The binder covers a mostly helical surface of bovine interferon alpha-C, where an early and a late stretch of the chain form a patch of leucine and methionine bordered by arginines, other polar side chains and a loop. The binder is a nanobody, and both chains are numbered sequentially, not by an antibody scheme. Every structure and binding outcome here is computed, and none is measured.

Target sequence: CHLPHTHSLANRRVLMLLGQLRRVSPSSCLQDRNDFAFPQEALGGSQLQKAQAISVLHEVTQHTFQLFSTEGSATMWDESLLDKLRDALDQQLTDLQFCLRQEEELQGAPLLKEDSSLAVRKYFHRLTLYLQEKRHSPCAWEVVRAQVMRAFSSSTNLQESFRRKD

Starting binder: DVQLVESGGGLVQAGGSLRLSCAASGFTFEVLWDYWGRQAPGKGREWVSDINIGTGSIYYASSVKGRFTISRDNAKNTLYLQMNNLKPEDTALYYCVKMVDDDGYWVFFVWGQGTQVTVSS

Predicted structure:
Amino acid sequence: CHLPHTHSLANRRVLMLLGQLRRVSPSSCLQDRNDFAFPQEALGGSQLQKAQAISVLHEVTQHTFQLFSTEGSATMWDESLLDKLRDALDQQLTDLQFCLRQEEELQGAPLLKEDSSLAVRKYFHRLTLYLQEKRHSPCAWEVVRAQVMRAFSSSTNLQESFRRKD
Amino acid sequence: DVQLVESGGGLVQAGGSLRLSCAASGFTFEVLWDYWGRQAPGKGREWVSDINIGTGSIYYASSVKGRFTISRDNAKNTLYLQMNNLKPEDTALYYCVKMVDDDGYWVFFVWGQGTQVTVSS
């Protein structure tokens, strides 16, 4: 499938909005840092097929949307910025869902679930569990926000690797 | 202390050129993205250009595309913005921003203080 130019702009907008959400200094939250086993192979692997990469990007975007649509996020972040973030994520989901449907039509079957997509899903589950364990504290949210920024930066790099070929 | 220091601003006539620099110091973080933004008096911030360090991909706002060029000198750890065919509408405080990664645990923005560009008609 062919992702439109507007999808790349939306991803850039998501990163900018995530960066603007910051409420506390990273130095205030050092003891809240955790190793979430970032799925480097799924998000930075050069071995991914296009359909697999689109599925991974969809997983990242979908789980980010869900995470920032919770009551916990609404009490933590400025509502105006959060609304803008959700709007940008929704546009990305629409584009990626369309792209996934086209890839499934070309293959004549649903796309196979991948170890990469599962790795991303497990990563966001770990983030969700961490927030619950920390009772959605401001520092826990800052740690999670930073992790999401990392995931989106990696997702943009993955997306850009295929744009040249389309 | 991590600091971003912009330079190269000033007063220029419409149609002129300026080259902005952003020097980073005290910096041990991995840089993921470089940005140039601007803020005109009484207006909100506008993102002018960015570069994805991981891929080399570059973006320009439509208002500056074709006139401005972003570039980096990795050896000097310096970000540049070449601004040509300047217009009075380009008058603003120009600042650099870096998205950085602290050893895989913490991704955040570092902001410069800005350098003033004034374009006279």

At the start, binder W33, Y35, W47, M99 and F109 cover the hydrophobic patch of target L15, M16 and M149. CDR2 faces target R12, N157 and E160, while CDR3 reaches target P26, R33 and D35. Each design is made from, and compared with, the best so far, called the parent.

F109->Q in the binder is predicted to leave binding about as it is. This CDR3 phenylalanine lies against target M16, G19 and M149, and glutamine keeps only M149. New contacts from binder framework R45 to target M16 and Q20 may offset the loss. The parent is unchanged.

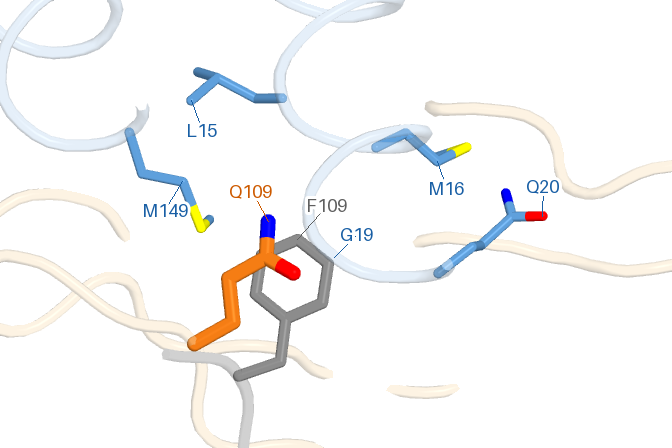
F109->Q with target L15, M16, G19, Q20 and M149, the old side chain in gray, the new in orange and the target residues in blue. Here and below, any dashes link polar atoms that lie close in one sampled model; the text follows the consensus of the predictions, so the two can differ.

The N52->Y variant is expected to bind the target worse. In CDR2, N52 hydrogen-bonds to target N157 and E160. The variant has no reliable modelled pose, so it is only an inference that tyrosine forfeits these bonds without finding room for its ring and hydroxyl. The replacement is dropped.

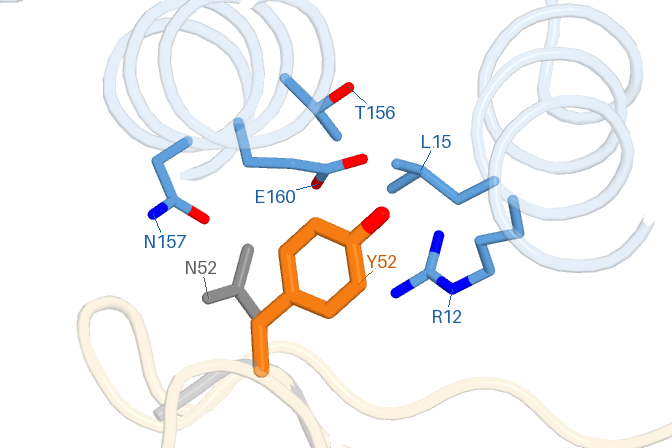
N52->Y with target R12, L15, T156, N157 and E160.

Predicted binding strength for the Y105->Q variant seems level with the parent. The CDR3 tyrosine rests on target D35. Glutamine keeps that contact, adding a hydrogen bond to D35 and a backbone hydrogen bond to target Q147, while binder W106 loses target A146. The extra polar contacts bring no evident benefit, and the parent stays.

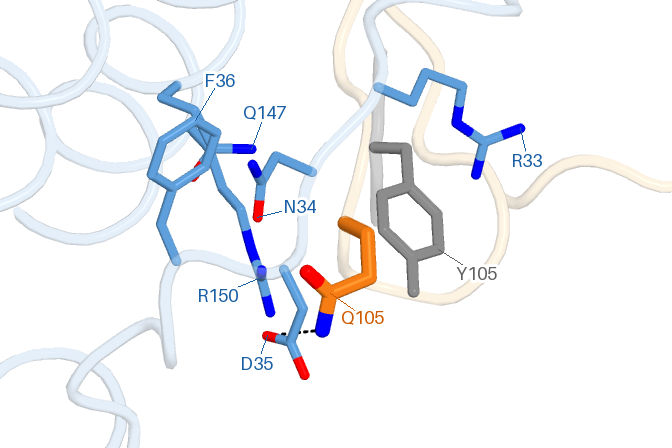
Y105->Q with target R33, N34, D35, F36, Q147 and R150.

It would seem that N52->F + M99->L + Y105->Q leaves computed affinity higher. F52 exchanges the asparagine's hydrogen bonds for packing against target R12, L15 and T156, plausibly extending the hydrophobic centre of the interface. In CDR3, L99 only grazes target L15 and M149, which methionine contacted more fully. Q105 shifts from target D35 to R33 and the backbone of N34. This design alone cannot divide the credit, and all three replacements pass into the new parent.

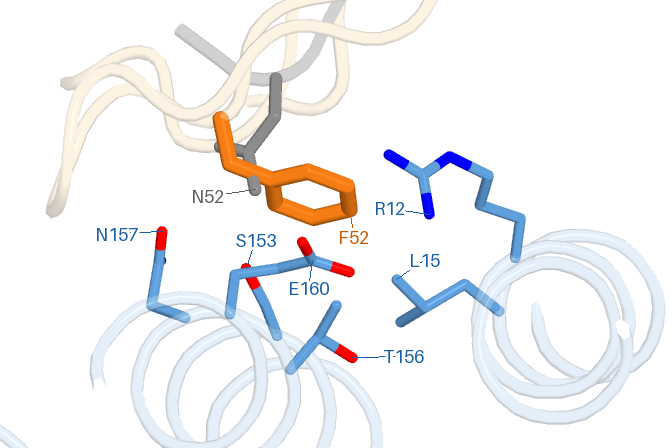
N52->F with target R12, L15, S153, T156, N157 and E160.

Following F52->E + Y59->H + V107->I, predicted binding is greatly reduced. In the parent, F52 sits by target L15, Y59 of CDR2 lies on target H5 and L9, and V107 of CDR3 fits against target A146, M149 and R150. The variant cannot be placed with confidence. Burying a charge at position 52 could be costly, but the smaller ring at 59 or the added bulk at 107 may also matter. None is kept.

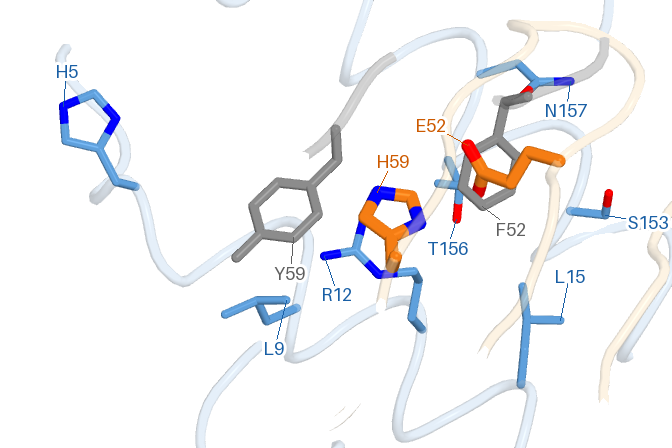
F52->E + Y59->H with target H5, L9, R12, L15, S153, T156 and N157.

G54->S in the binder leaves modelled binding essentially unchanged. The CDR2 glycine hardly reaches target N157, whereas serine hydrogen-bonds to it. Binder T55, however, loses its backbone bond to the same residue, and binder F52 loses contact with target R12, so gains and losses may cancel. G54 is retained.

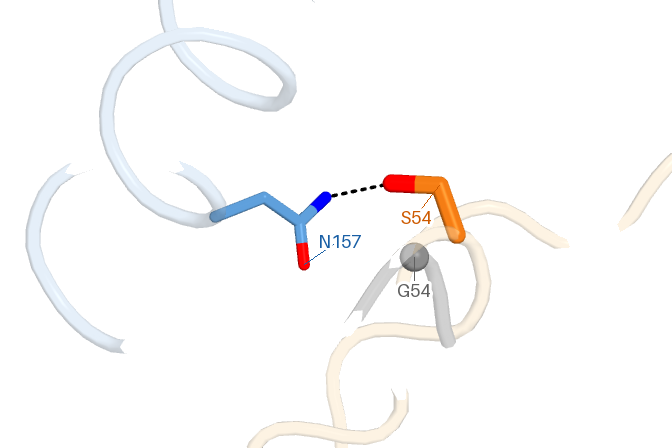
G54->S with target N157.

The F52->Q + G104->D + W106->I variant is predicted to bind worse. Q52 hydrogen-bonds to target N157 in place of the ring's packing. In CDR3, position 104 trades a backbone bond to target Q147 for a backbone bond and salt bridge to target R150. I106 still touches target P26 and R33, but not C29, E142 or V143, which tryptophan also covered. Losing two aromatic surfaces probably outweighs the new charge pair, although the effects are not separated. The parent stands.

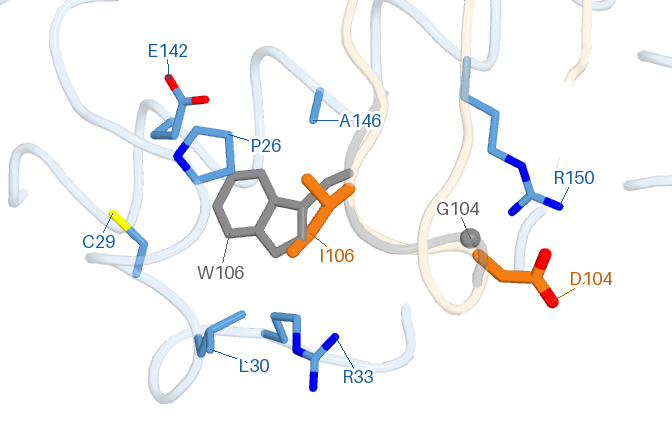
G104->D + W106->I with target P26, C29, L30, R33, E142, A146 and R150.

Computed binding strength for F109->Q, now made alongside F52, L99 and Q105, seems higher than for the parent. Glutamine gives up the ring's contacts with target L15 and M16, keeps G19 and M149, and hydrogen-bonds to target R145. Binder L99 also settles onto target M149, and binder F52 onto target S153. The R145 bond is absent when this replacement is made in the starting binder, which suggests that its value depends on the surrounding residues. This design becomes the parent.

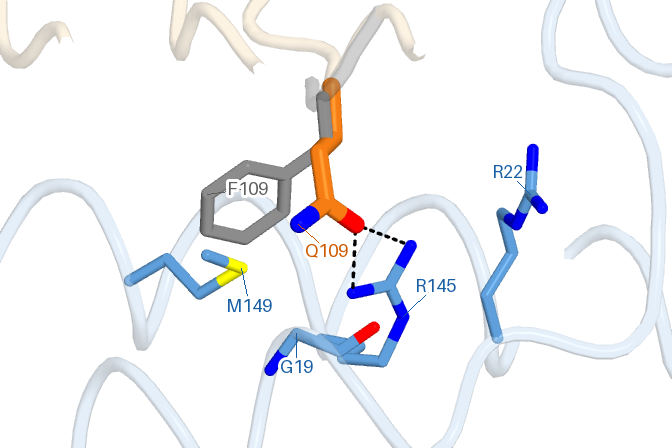
F109->Q, with the old binder laid onto the new pose, beside target G19, R22, R145 and M149.

It would seem that F52->N leaves predicted affinity lower. Restoring asparagine gives a hydrogen bond to target N157 but removes this position's packing on target R12, L15, S153 and T156. As a lone replacement, it shows that phenylalanine contributes in this parent, probably by burying surface that a small amide cannot. F52 stays.

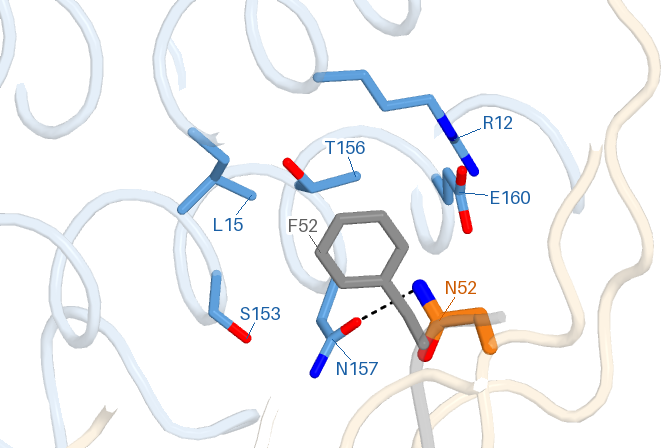
F52->N with target R12, L15, S153, T156, N157 and E160.

Following L32->Y + Q105->W + Q109->N, modelled binding is sharply reduced. In the parent, L32 of CDR1 touches target R150, Q105 touches target D35, and Q109 bonds to target R145. The larger rings may crowd the interface, and asparagine may be too short to reach R145, but there is no dependable pose to tell these apart. All three are discarded.

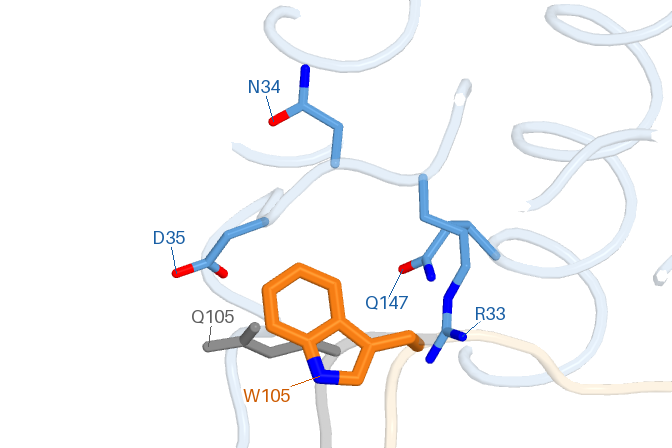
Q105->W with target R33, N34, D35 and Q147.

W33->I + D50->E + F108->L in the binder is predicted to weaken binding severely. W33 of CDR1 covers target L15, M16 and M149, D50 of CDR2 forms a salt bridge with target R12, and F108 of CDR3 lies on target P26. Two rings give way to smaller side chains, and the acid gains a carbon, which could disturb both packing and charge pairing. The variant's pose is too uncertain to confirm this, and the parent is kept.

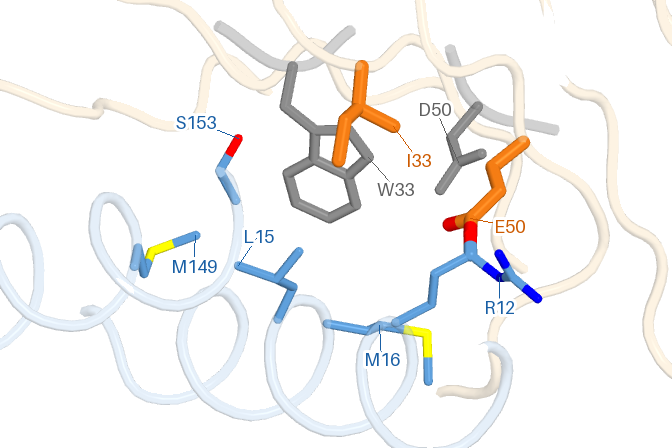
W33->I + D50->E with target R12, L15, M16, M149 and S153.

The W33->V variant is expected to bind far worse. No trustworthy pose emerges, but valine is presumably too small to span target L15, M16 and M149 as the indole does. Shrinking this one side chain is enough for a large predicted loss, and W33 is retained.

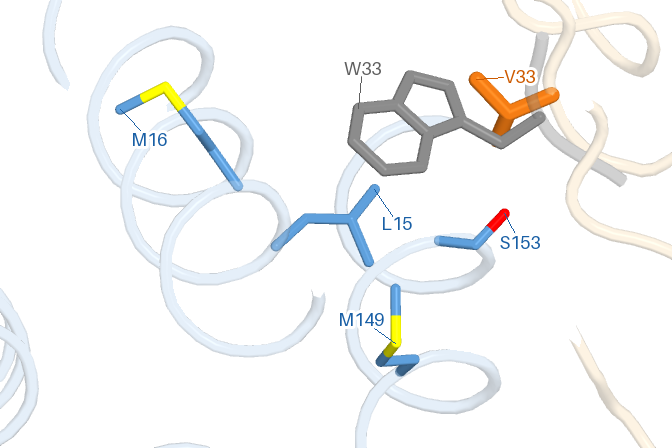
W33->V with target L15, M16, M149 and S153.

Predicted binding strength for the Q105->S variant seems about level with the parent. Serine loses glutamine's contact with target D35 and only brushes target N34, while binder D102 gains a salt bridge to target R33. Position 105 appears to carry little of the interface. The parent keeps Q105.

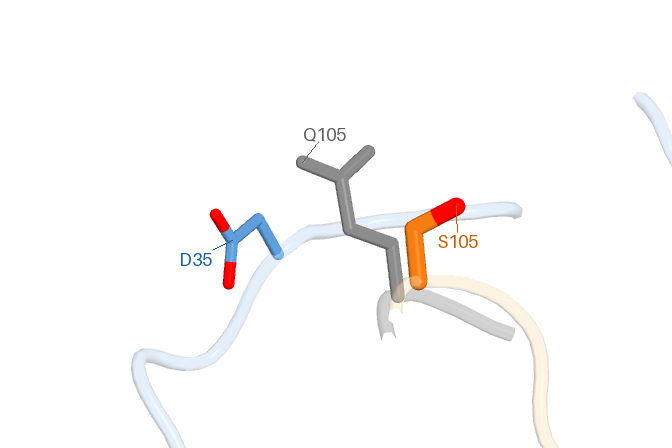
Q105->S with target D35.

It would seem that T55->S leaves computed affinity higher. This CDR2 serine preserves threonine's hydrogen bonds to target N157 and its packing on target N157 and E160, and adds a backbone hydrogen bond to target R164. Removing the methyl group while keeping the hydroxyl may let the loop fit this polar stretch of helix more closely. The replacement is carried forward.

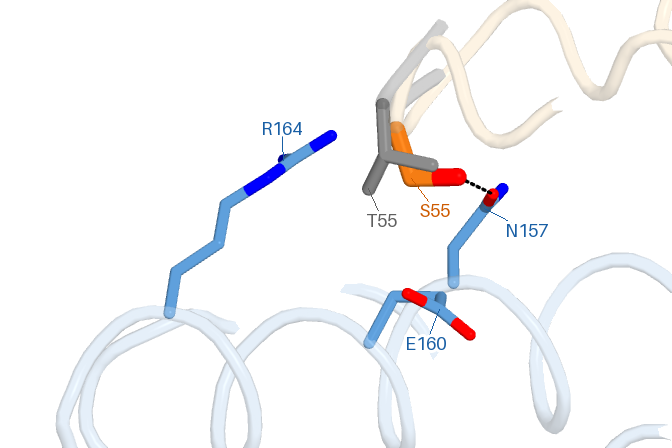
T55->S with target N157, E160 and R164.

Following F52->N in the parent that carries S55, predicted binding is greatly reduced. Asparagine again substitutes a hydrogen bond to target N157 for packing on target R12, L15, S153 and T156. This time the binder also shifts, and its L32, W33 and D50 lose packing on target R150, L15 and R12, respectively. The ring may therefore help seat the whole binder, and it is kept.

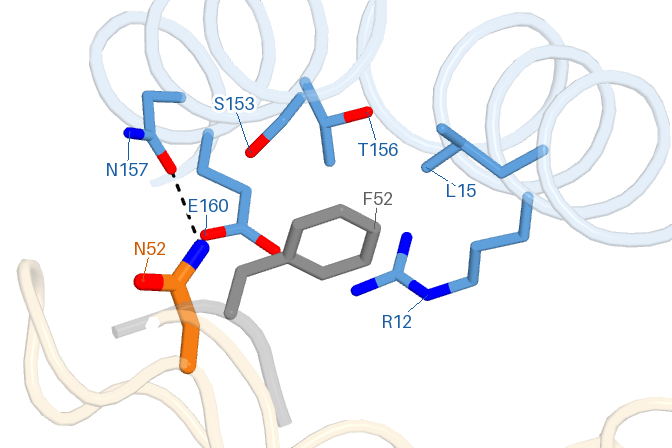
F52->N with target R12, L15, S153, T156, N157 and E160.

The best design overall carries N52->F + T55->S + M99->L + Y105->Q + F109->Q. It is predicted to bind far better than the starting binder, and its interface is modelled with confidence.

Final binder: DVQLVESGGGLVQAGGSLRLSCAASGFTFEVLWDYWGRQAPGKGREWVSDIFIGSGSIYYASSVKGRFTISRDNAKNTLYLQMNNLKPEDTALYYCVKLVDDDGQWVFQVWGQGTQVTVSS

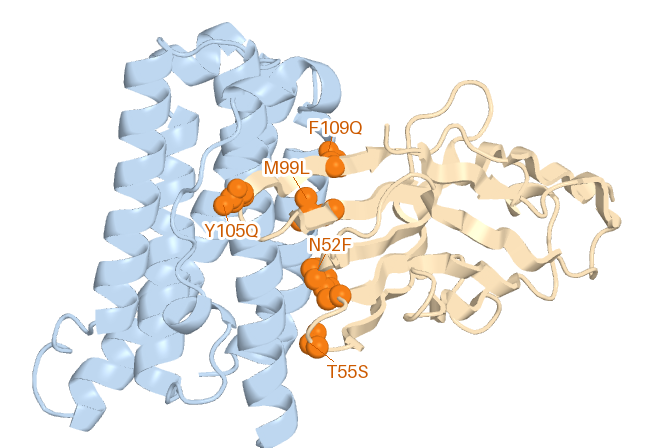
The whole final complex, with the target in pale blue, the binder in pale orange and the side chains that differ from the start as orange spheres.

Against this target, the predictions favor aromatic cover of the hydrophobic centre: binder W33 over target L15, M16 and M149, and binder F52 against target R12, L15, S153 and T156. Around that centre they favor particular polar side chains, namely serine at binder position 55, beside target N157 and R164, and glutamine at 109 when it can reach target R145. The best design also keeps binder D50 paired with target R12, binder W106 and F108 on target P26, and binder V107 on target A146 and R150, although these positions are tested only in combination. Binder position 105 is more forgiving, with glutamine about equal to tyrosine in one parent and to serine in another.

The predictions disfavor a small side chain at binder position 33 and polar ones at 52, where even tyrosine fares poorly. They also give little reason to add hydrogen bonds for their own sake, least of all at the cost of aromatic packing at those two positions.